# Mutating a minibinder along the edge of a pyrophosphokinase

The surface covered here is a strand at the start of the target's chain, together with a neighbouring patch formed by the end of a helix, other strand residues and a short loop. The target is 2-amino-4-hydroxy-6-hydroxymethyldihydropteridine pyrophosphokinase from Bacteroidota, an enzyme of folate synthesis.

Target sequence: MIDKGLKVALHTVYLSLGSNIGNRKRNMRDAVRYLEANVGTVLRQSDLLETEPWGFASPNLFINMCVCIETPLLPQQLLEVTQAIERKMGRTEKSVGEQYADRIIDIDILLYDSLQIDEPNLQIPHPFMHERDFVMIPLRQILK

Starting binder, 86 residues: MSEVERRLEGRLKGFARVAMGMIFDELGIDVDAFRKVSSSYRRDGNVLRYRVLYRNDEGREVPVHARMTVDDDQKPIEFTLRLRIQ

In silico complex, binder last:
Amino acid sequence: MIDKGLKVALHTVYLSLGSNIGNRKRNMRDAVRYLEANVGTVLRQSDLLETEPWGFASPNLFINMCVCIETPLLPQQLLEVTQAIERKMGRTEKSVGEQYADRIIDIDILLYDSLQIDEPNLQIPHPFMHERDFVMIPLRQILK
Amino acid sequence: MSEVERRLEGRLKGFARVAMGMIFDELGIDVDAFRKVSSSYRRDGNVLRYRVLYRNDEGREVPVHARMTVDDDQKPIEFTLRLRIQ
Repeated sequence: MIDKGLKVALHTVYLSLGSNIGNRKRNMRDAVRYLEANVGTVLRQSDLLETEPWGFASPNLFINMCVCIETPLLPQQLLEVTQAIERKMGRTEKSVGEQYADRIIDIDILLYDSLQIDEPNLQIPHPFMHERDFVMIPLRQILK
Repeated sequence: MSEVERRLEGRLKGFARVAMGMIFDELGIDVDAFRKVSSSYRRDGNVLRYRVLYRNDEGREVPVHARMTVDDDQKPIEFTLRLRIQ
């Protein structure tokens, strides 16, 4: 018999989603479903934005969106869960290393409450987000 | 049922599912092997309670009790979850 309890605060987080292969709109809908099931309540979603690939050559255009989620997950747990969703949906190995590649789904953590986190595997606010229109345009639609 | 109450119930249920997944992950147990059998929801003042029973194909049961407290403006301020694996 295992008996476990958990007491947590609820946190407001902002994520960026991107897709440029396969049925991109279905990929976005599936990602939101996985996020609601595994991360928390989606409070707001931006419109989809279509953009050229950033940092590599590809004939495949991206679509991007941002979501605001209320979650009991801590920052490292949130990172682990979003990475698990990417793997389950089939992120390619070429997204590892110095070169970006085509992706069924990318999920990036932008903001977590008002925290600043600078760990080797996790930086919040996301570095360079302010310089990326494919992040900032949808994010501004849902920021409060 | 008011729109505010509907949203709070949905949030409590969502948080319960996420917190259950966190505990199962720590224990190495596949949460996707379990299905909801029954559930109930009750609000008692500023305390919202959700009880749900999960079961897998082997008949293993997990009763889950979730509680959320809201302030006078109906903003969630606390969430707890307790479960047992039988």

The binder's fourth strand pairs with the target's strand through backbone hydrogen bonds, while its first helix lies across both that strand and the patch. Everything said about binding rests on prediction: structures and outcomes alike are computed, not measured. A script chooses the mutations, and each variant is compared with the template, the best design so far.

## 1. Position 79

Q: What does F79->L do in the binder's fourth strand?

A: Predicted affinity is higher, and this variant becomes the template. Both residues make a backbone hydrogen bond to target V8. Phenylalanine packs against target V8 and L10, leucine against A9 and L10. Binder R17 also gains a hydrogen bond to the backbone of target E36. A smaller, more flexible hydrophobic side chain may settle more easily here.

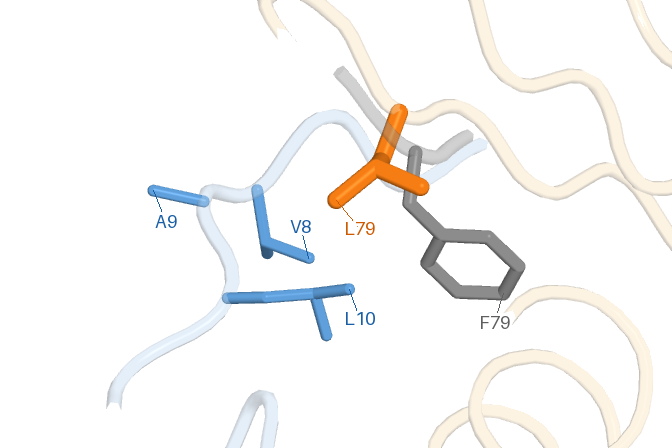
F79->L beside target V8, A9 and L10, with the old side chain gray, the new one orange and target residues blue. Dashes in these pictures mark polar contacts in a single prediction; a bond that most other predictions lack is treated as absent in the text.

## 2. Position 81

Q: How does L81->F fare further along that strand?

A: The model finds it about as likely to bind, so the template stays. The backbone hydrogen bond to target L6 persists, and the ring adds packing against that residue. Elsewhere, binder D32 loses its salt bridge to target K88, so gains and losses may cancel.

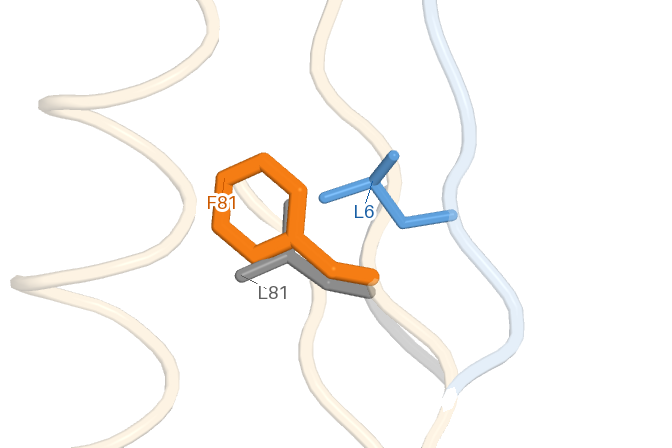
L81->F with target L6.

## 3. Positions 18, 22 and 82

Q: What happens with V18->T, M22->P and R82->F together?

A: This variant is far less likely to bind, by the model, and is dropped. It cannot be placed reliably on the target. In the template, V18 touches target N38, V39, P72 and L73, M22 touches target P72 and L73, and R82 forms a salt bridge with target D3. Added polarity, a proline within a helix and a lost charge are all plausible causes.

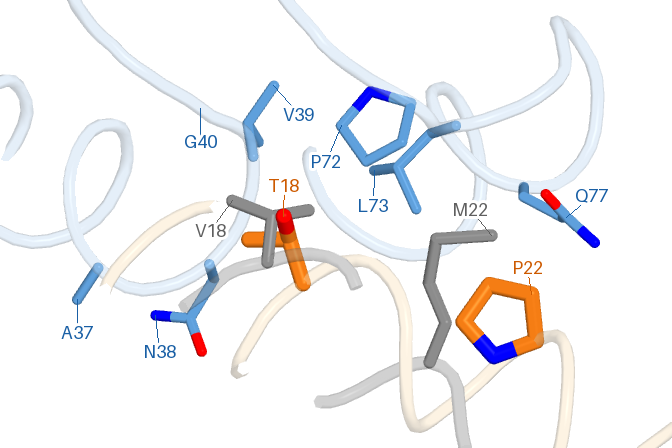
V18->T and M22->P near target N38, V39, P72 and L73.

## 4. Position 18

Q: What about V18->I on its own?

A: Predicted affinity rises, and the mutation joins L79 in the template. Isoleucine meets the same target residues as valine: N38, V39, P72 and L73. Its extra carbon probably fills this partly hydrophobic patch better. Nearby contacts adjust too, with binder A19 now reaching target V8.

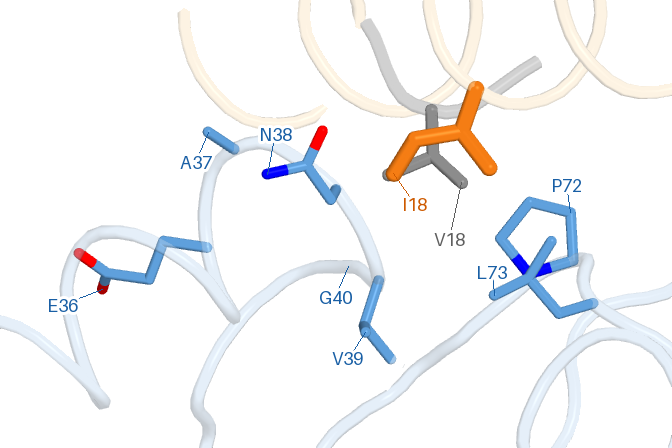
V18->I among target N38, V39, P72 and L73.

## 5. Position 83

Q: How does the binder's strand respond to L83->V?

A: Binding becomes less likely in the model, and leucine stays. Either residue makes the backbone hydrogen bond to target K4, so the contacts do not explain the decline.

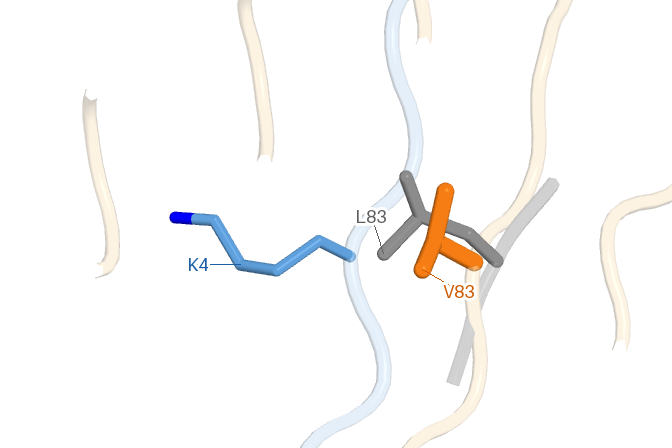
L83->V with target K4.

## 6. Position 3

Q: What does E3->P do at the start of the binder's helix?

A: Predicted affinity is essentially unchanged, as is the template. Neither residue has a lasting contact with the target. Proline is often tolerated in a helix's first turn, where its missing backbone hydrogen matters little.

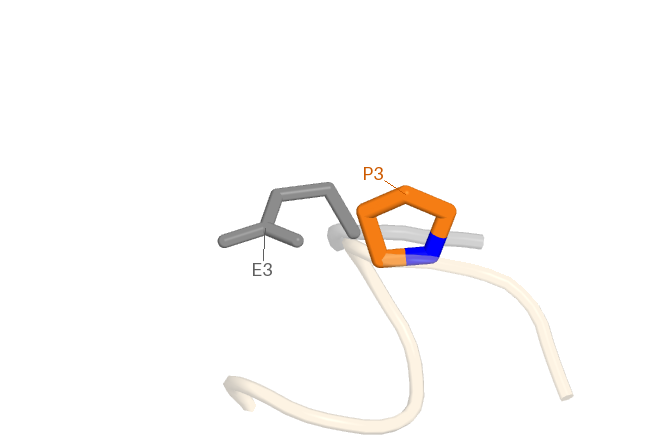
E3->P, with no target residue close enough to be drawn.

## 7. Position 83

Q: And L83->K?

A: Predicted affinity falls steeply, so the template keeps leucine. The backbone hydrogen bond to target K4 disappears, and lysine only grazes target D3. The binder also loses the R82 salt bridge to target D3 and the packing of I23 against target L6. A positive charge near the target's own lysine may unsettle the pairing, though that cannot explain the earlier result with valine.

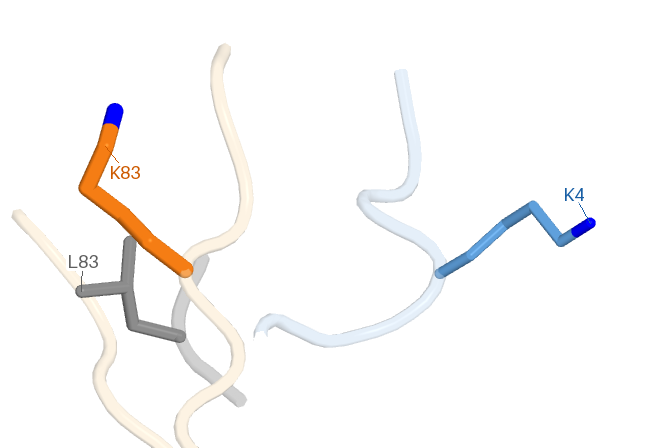
L83->K with target K4.

## 8. Positions 11, 23 and 80

Q: How do R11->H, I23->M and T80->I work in combination?

A: The model rates this variant far less likely to bind, and it is set aside. H11 still touches target T41 but lacks arginine's salt bridge to target E70. M23 extends its reach from target L6 to K4 and G5, while I80 gives up threonine's packing on target K7 and merely brushes L6. The missing salt bridge is a suspect, but the mutations cannot be separated.

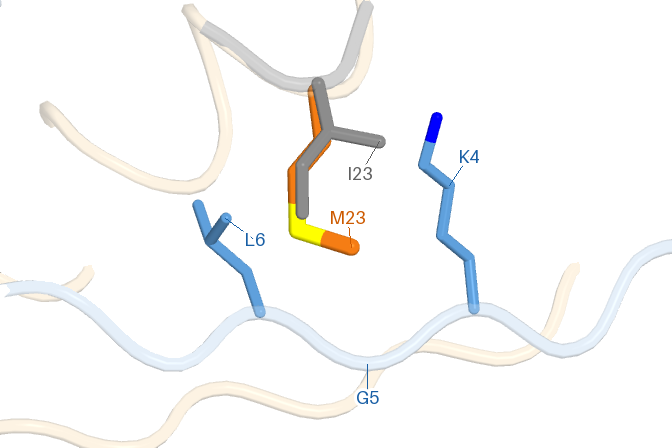
I23->M beside target K4, G5 and L6.

## 9. Positions 15, 81 and 82

Q: What comes of F15->Y, L81->K and R82->P?

A: Predicted affinity is much lower, and none is kept. No dependable binding arrangement emerges. In the template, F15 lies against target L10, E70 and P72, L81 hydrogen-bonds to the backbone of target L6, and R82 pairs with target D3. Proline could distort the binder's strand, although the added hydroxyl or lysine may also contribute.

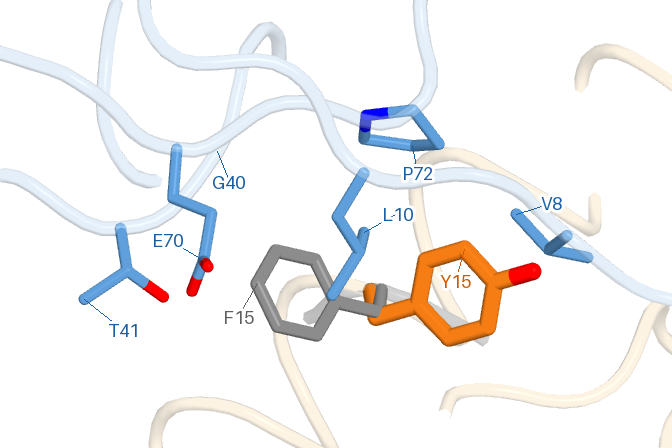
F15->Y, laid onto the earlier design's pose, near target L10, E70 and P72.

## 10. Positions 11, 15 and 18

Q: What if the helix takes R11->Q, F15->L and I18->T?

A: Binding is far less likely, by the model, and the template stands. The variant's position on the target is uncertain. Glutamine lacks the charge that pairs with target E70, leucine removes the ring against target L10 and P72, and threonine puts a hydroxyl where isoleucine meets target V39 and L73. Any of these could undermine the helix's hold.

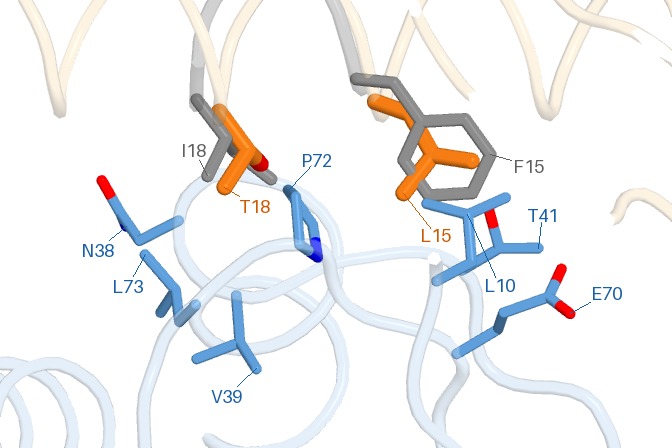
I18->T and F15->L near target L10, V39, E70, P72 and L73.

## 11. Position 79

Q: What is the effect of L79->N?

A: Predicted affinity drops, and leucine remains. The binder shifts, with N79 touching target K7 instead of V8. Binder L81 now makes the backbone hydrogen bond to target V8 and releases L6, so the strands have slipped out of their earlier alignment. Since phenylalanine and leucine both hold that alignment, a hydrophobic side chain here probably helps fix it.

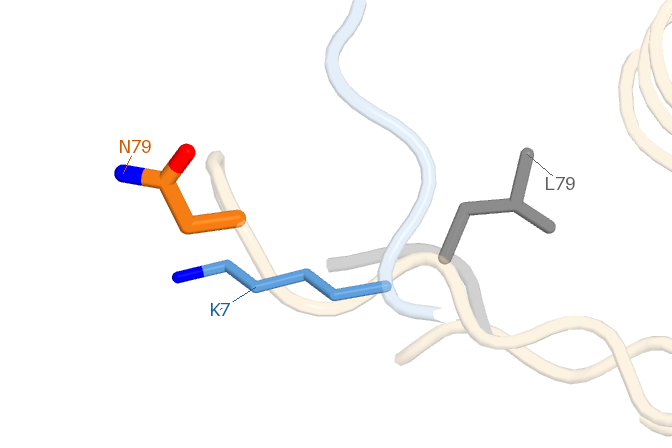
L79->N with target K7, the old binder laid onto the new pose.

## 12. Position 85

Q: How does I85->R do near the end of the binder?

A: The variant is less likely to bind in the model and is not retained. Arginine keeps the backbone hydrogen bond to target I2 and even adds packing against it, so the contacts leave the loss unexplained. Isoleucine's preference for strands may matter.

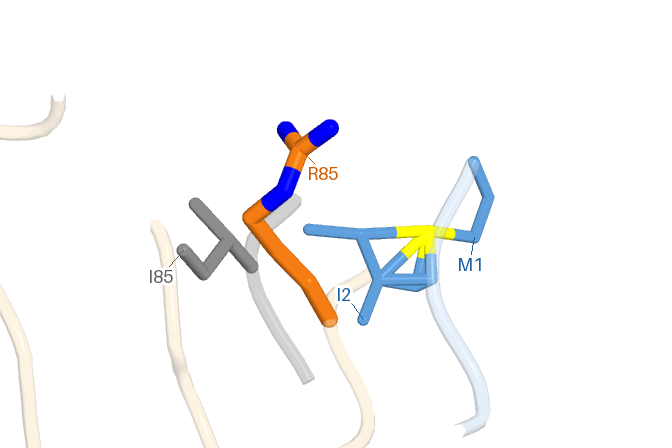
I85->R beside target M1 and I2.

## 13. Position 11

Q: What does R11->Y do alone?

A: Predicted affinity is far lower, so arginine stays. The model finds no convincing placement for this variant. Arginine rests against target T41 and forms a salt bridge with target E70. Tyrosine cannot supply that charge, and its rigid ring may also fit poorly.

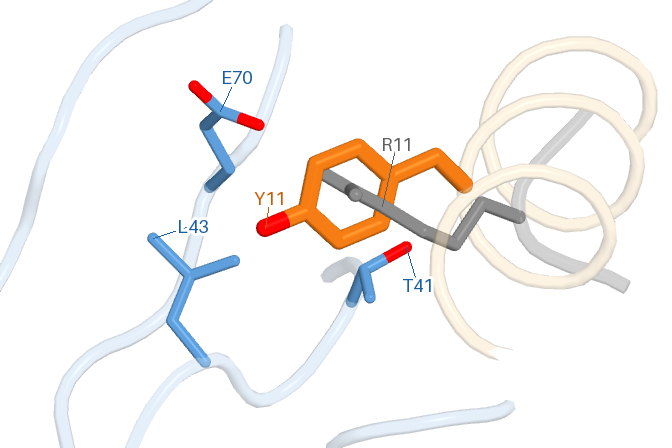
R11->Y near target T41, L43 and E70.

## 14. Positions 22, 23 and 79

Q: How do M22->E, I23->L and L79->R fare together?

A: By the model, the variant is much less likely to bind, and it is discarded. It has no reliable docked structure. In the template, M22 contacts target P72, L73 and Q77, I23 contacts target L6, and L79 contacts target V8. Placing charges against these largely hydrophobic surfaces is probably costly, but no single mutation can be blamed.

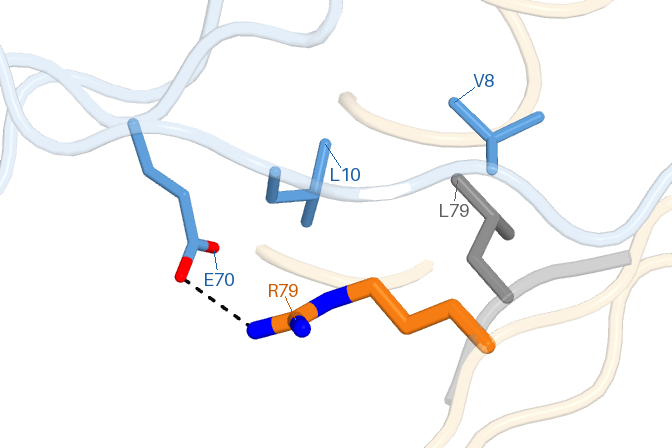
L79->R near target V8, L10 and E70.

## 15. Position 23

Q: What follows from I23->F?

A: Predicted affinity holds about level, and the template keeps isoleucine. Phenylalanine retains the contact with target L6 and also reaches target I2 and K4. There seems to be room for a ring, but wider contact brings no clear benefit.

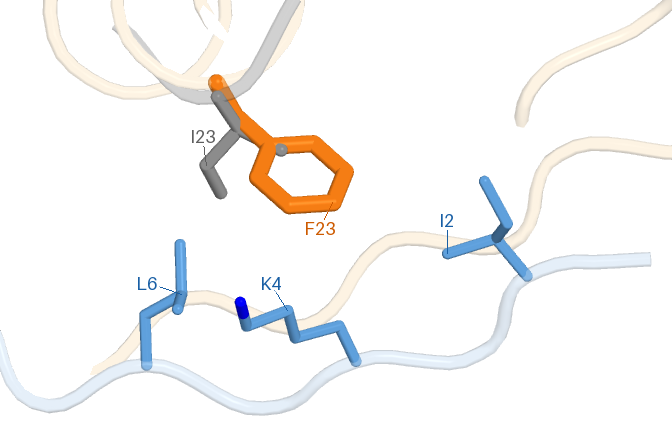
I23->F beside target I2, K4 and L6.

## 16. Position 11

Q: And R11->T?

A: The model makes binding less likely, leaving the template as it is. Threonine hydrogen-bonds to target T41, but the salt bridge to target E70 is gone. Both single replacements remove the charge, suggesting that it matters. Threonine's small size or new hydrogen bond may explain why it costs less than tyrosine.

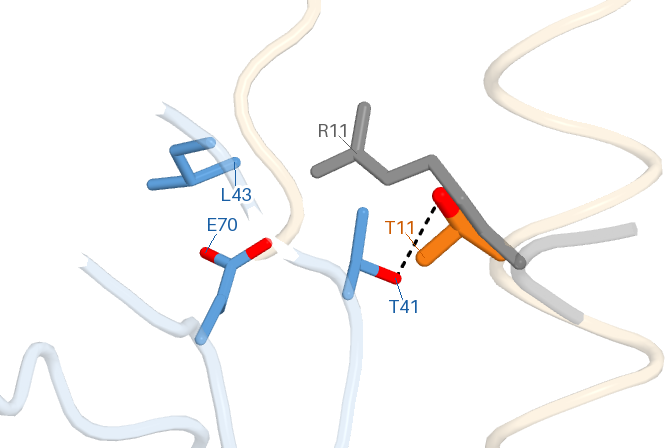
R11->T near target T41, L43 and E70.

## 17. Positions 15, 80 and 84

Q: What do F15->H, T80->E and R84->I do together?

A: Predicted affinity is much higher, and all three enter the template. H15 keeps phenylalanine's packing against target L10 and E70, loses P72, and adds a hydrogen bond to E70. E80 only skims target L6 and K7, whereas threonine packs against K7. I84 touches target M1 as well as D3, which arginine already reaches.

Histidine may suit the boundary between a hydrophobic residue and an acid, glutamate may complement the nearby lysine, and isoleucine may steady the strand. No variant isolates these mutations, so the credit belongs to the set.

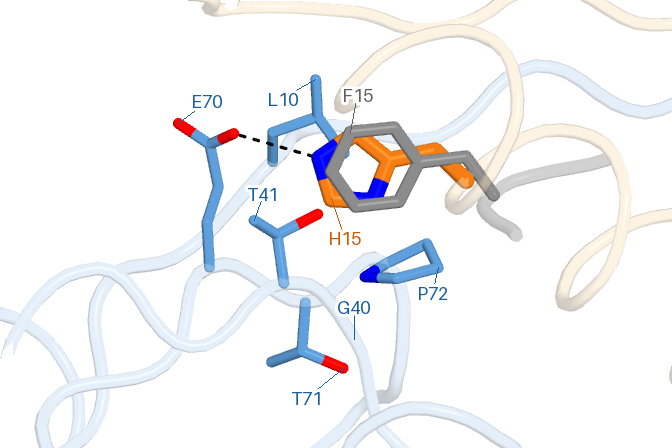
F15->H near target L10, T41, E70 and P72.

## 18. Position 77

Q: What does I77->R do in the binder's fourth strand?

A: The likelihood of binding is about the same, by the model, so isoleucine stays. Both residues hydrogen-bond to target L10 through the backbone, which probably explains the tolerance for such different side chains.

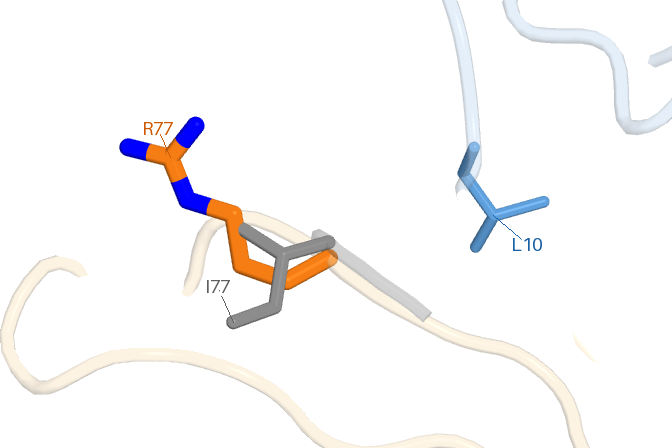
I77->R with target L10.

## The resulting design

The best design is variant 17, carrying F15->H, V18->I, F79->L, T80->E and R84->I. Its modelled interface is confident, and its predicted affinity is far higher than the starting binder's.

Final sequence: MSEVERRLEGRLKGHARIAMGMIFDELGIDVDAFRKVSSSYRRDGNVLRYRVLYRNDEGREVPVHARMTVDDDQKPIELELRLIIQ

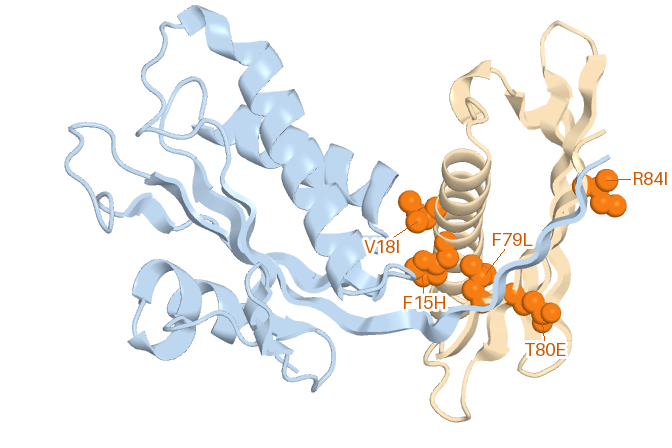
The whole final complex, with the target pale blue, the binder pale orange and side chains that differ from the start as orange spheres.

## What this target wants from a binder

The predictions favor a strand that pairs binder positions 77, 79, 81, 83 and 85 with the backbones of target L10, V8, L6, K4 and I2, respectively. They prefer leucine at 79 and 83 and isoleucine at 85, while 77 accepts arginine and 81 accepts phenylalanine. Binder R82 adds a salt bridge to target D3.

On the helix, they favor arginine at 11 to pair with target E70, and isoleucine at 18 against target V39 and P72. Hydrophobic residues at 22 and 23 cover target L73 and L6. Histidine at 15, hydrogen-bonded to target E70, is favored in the company of binder E80 and I84.

The predictions argue against removing the charge at 11, putting asparagine at 79, shortening 83, or introducing positive charges at 83 or 85. Prolines within the interface and polar replacements at 18 or 22 also look risky, though they appear only in combinations.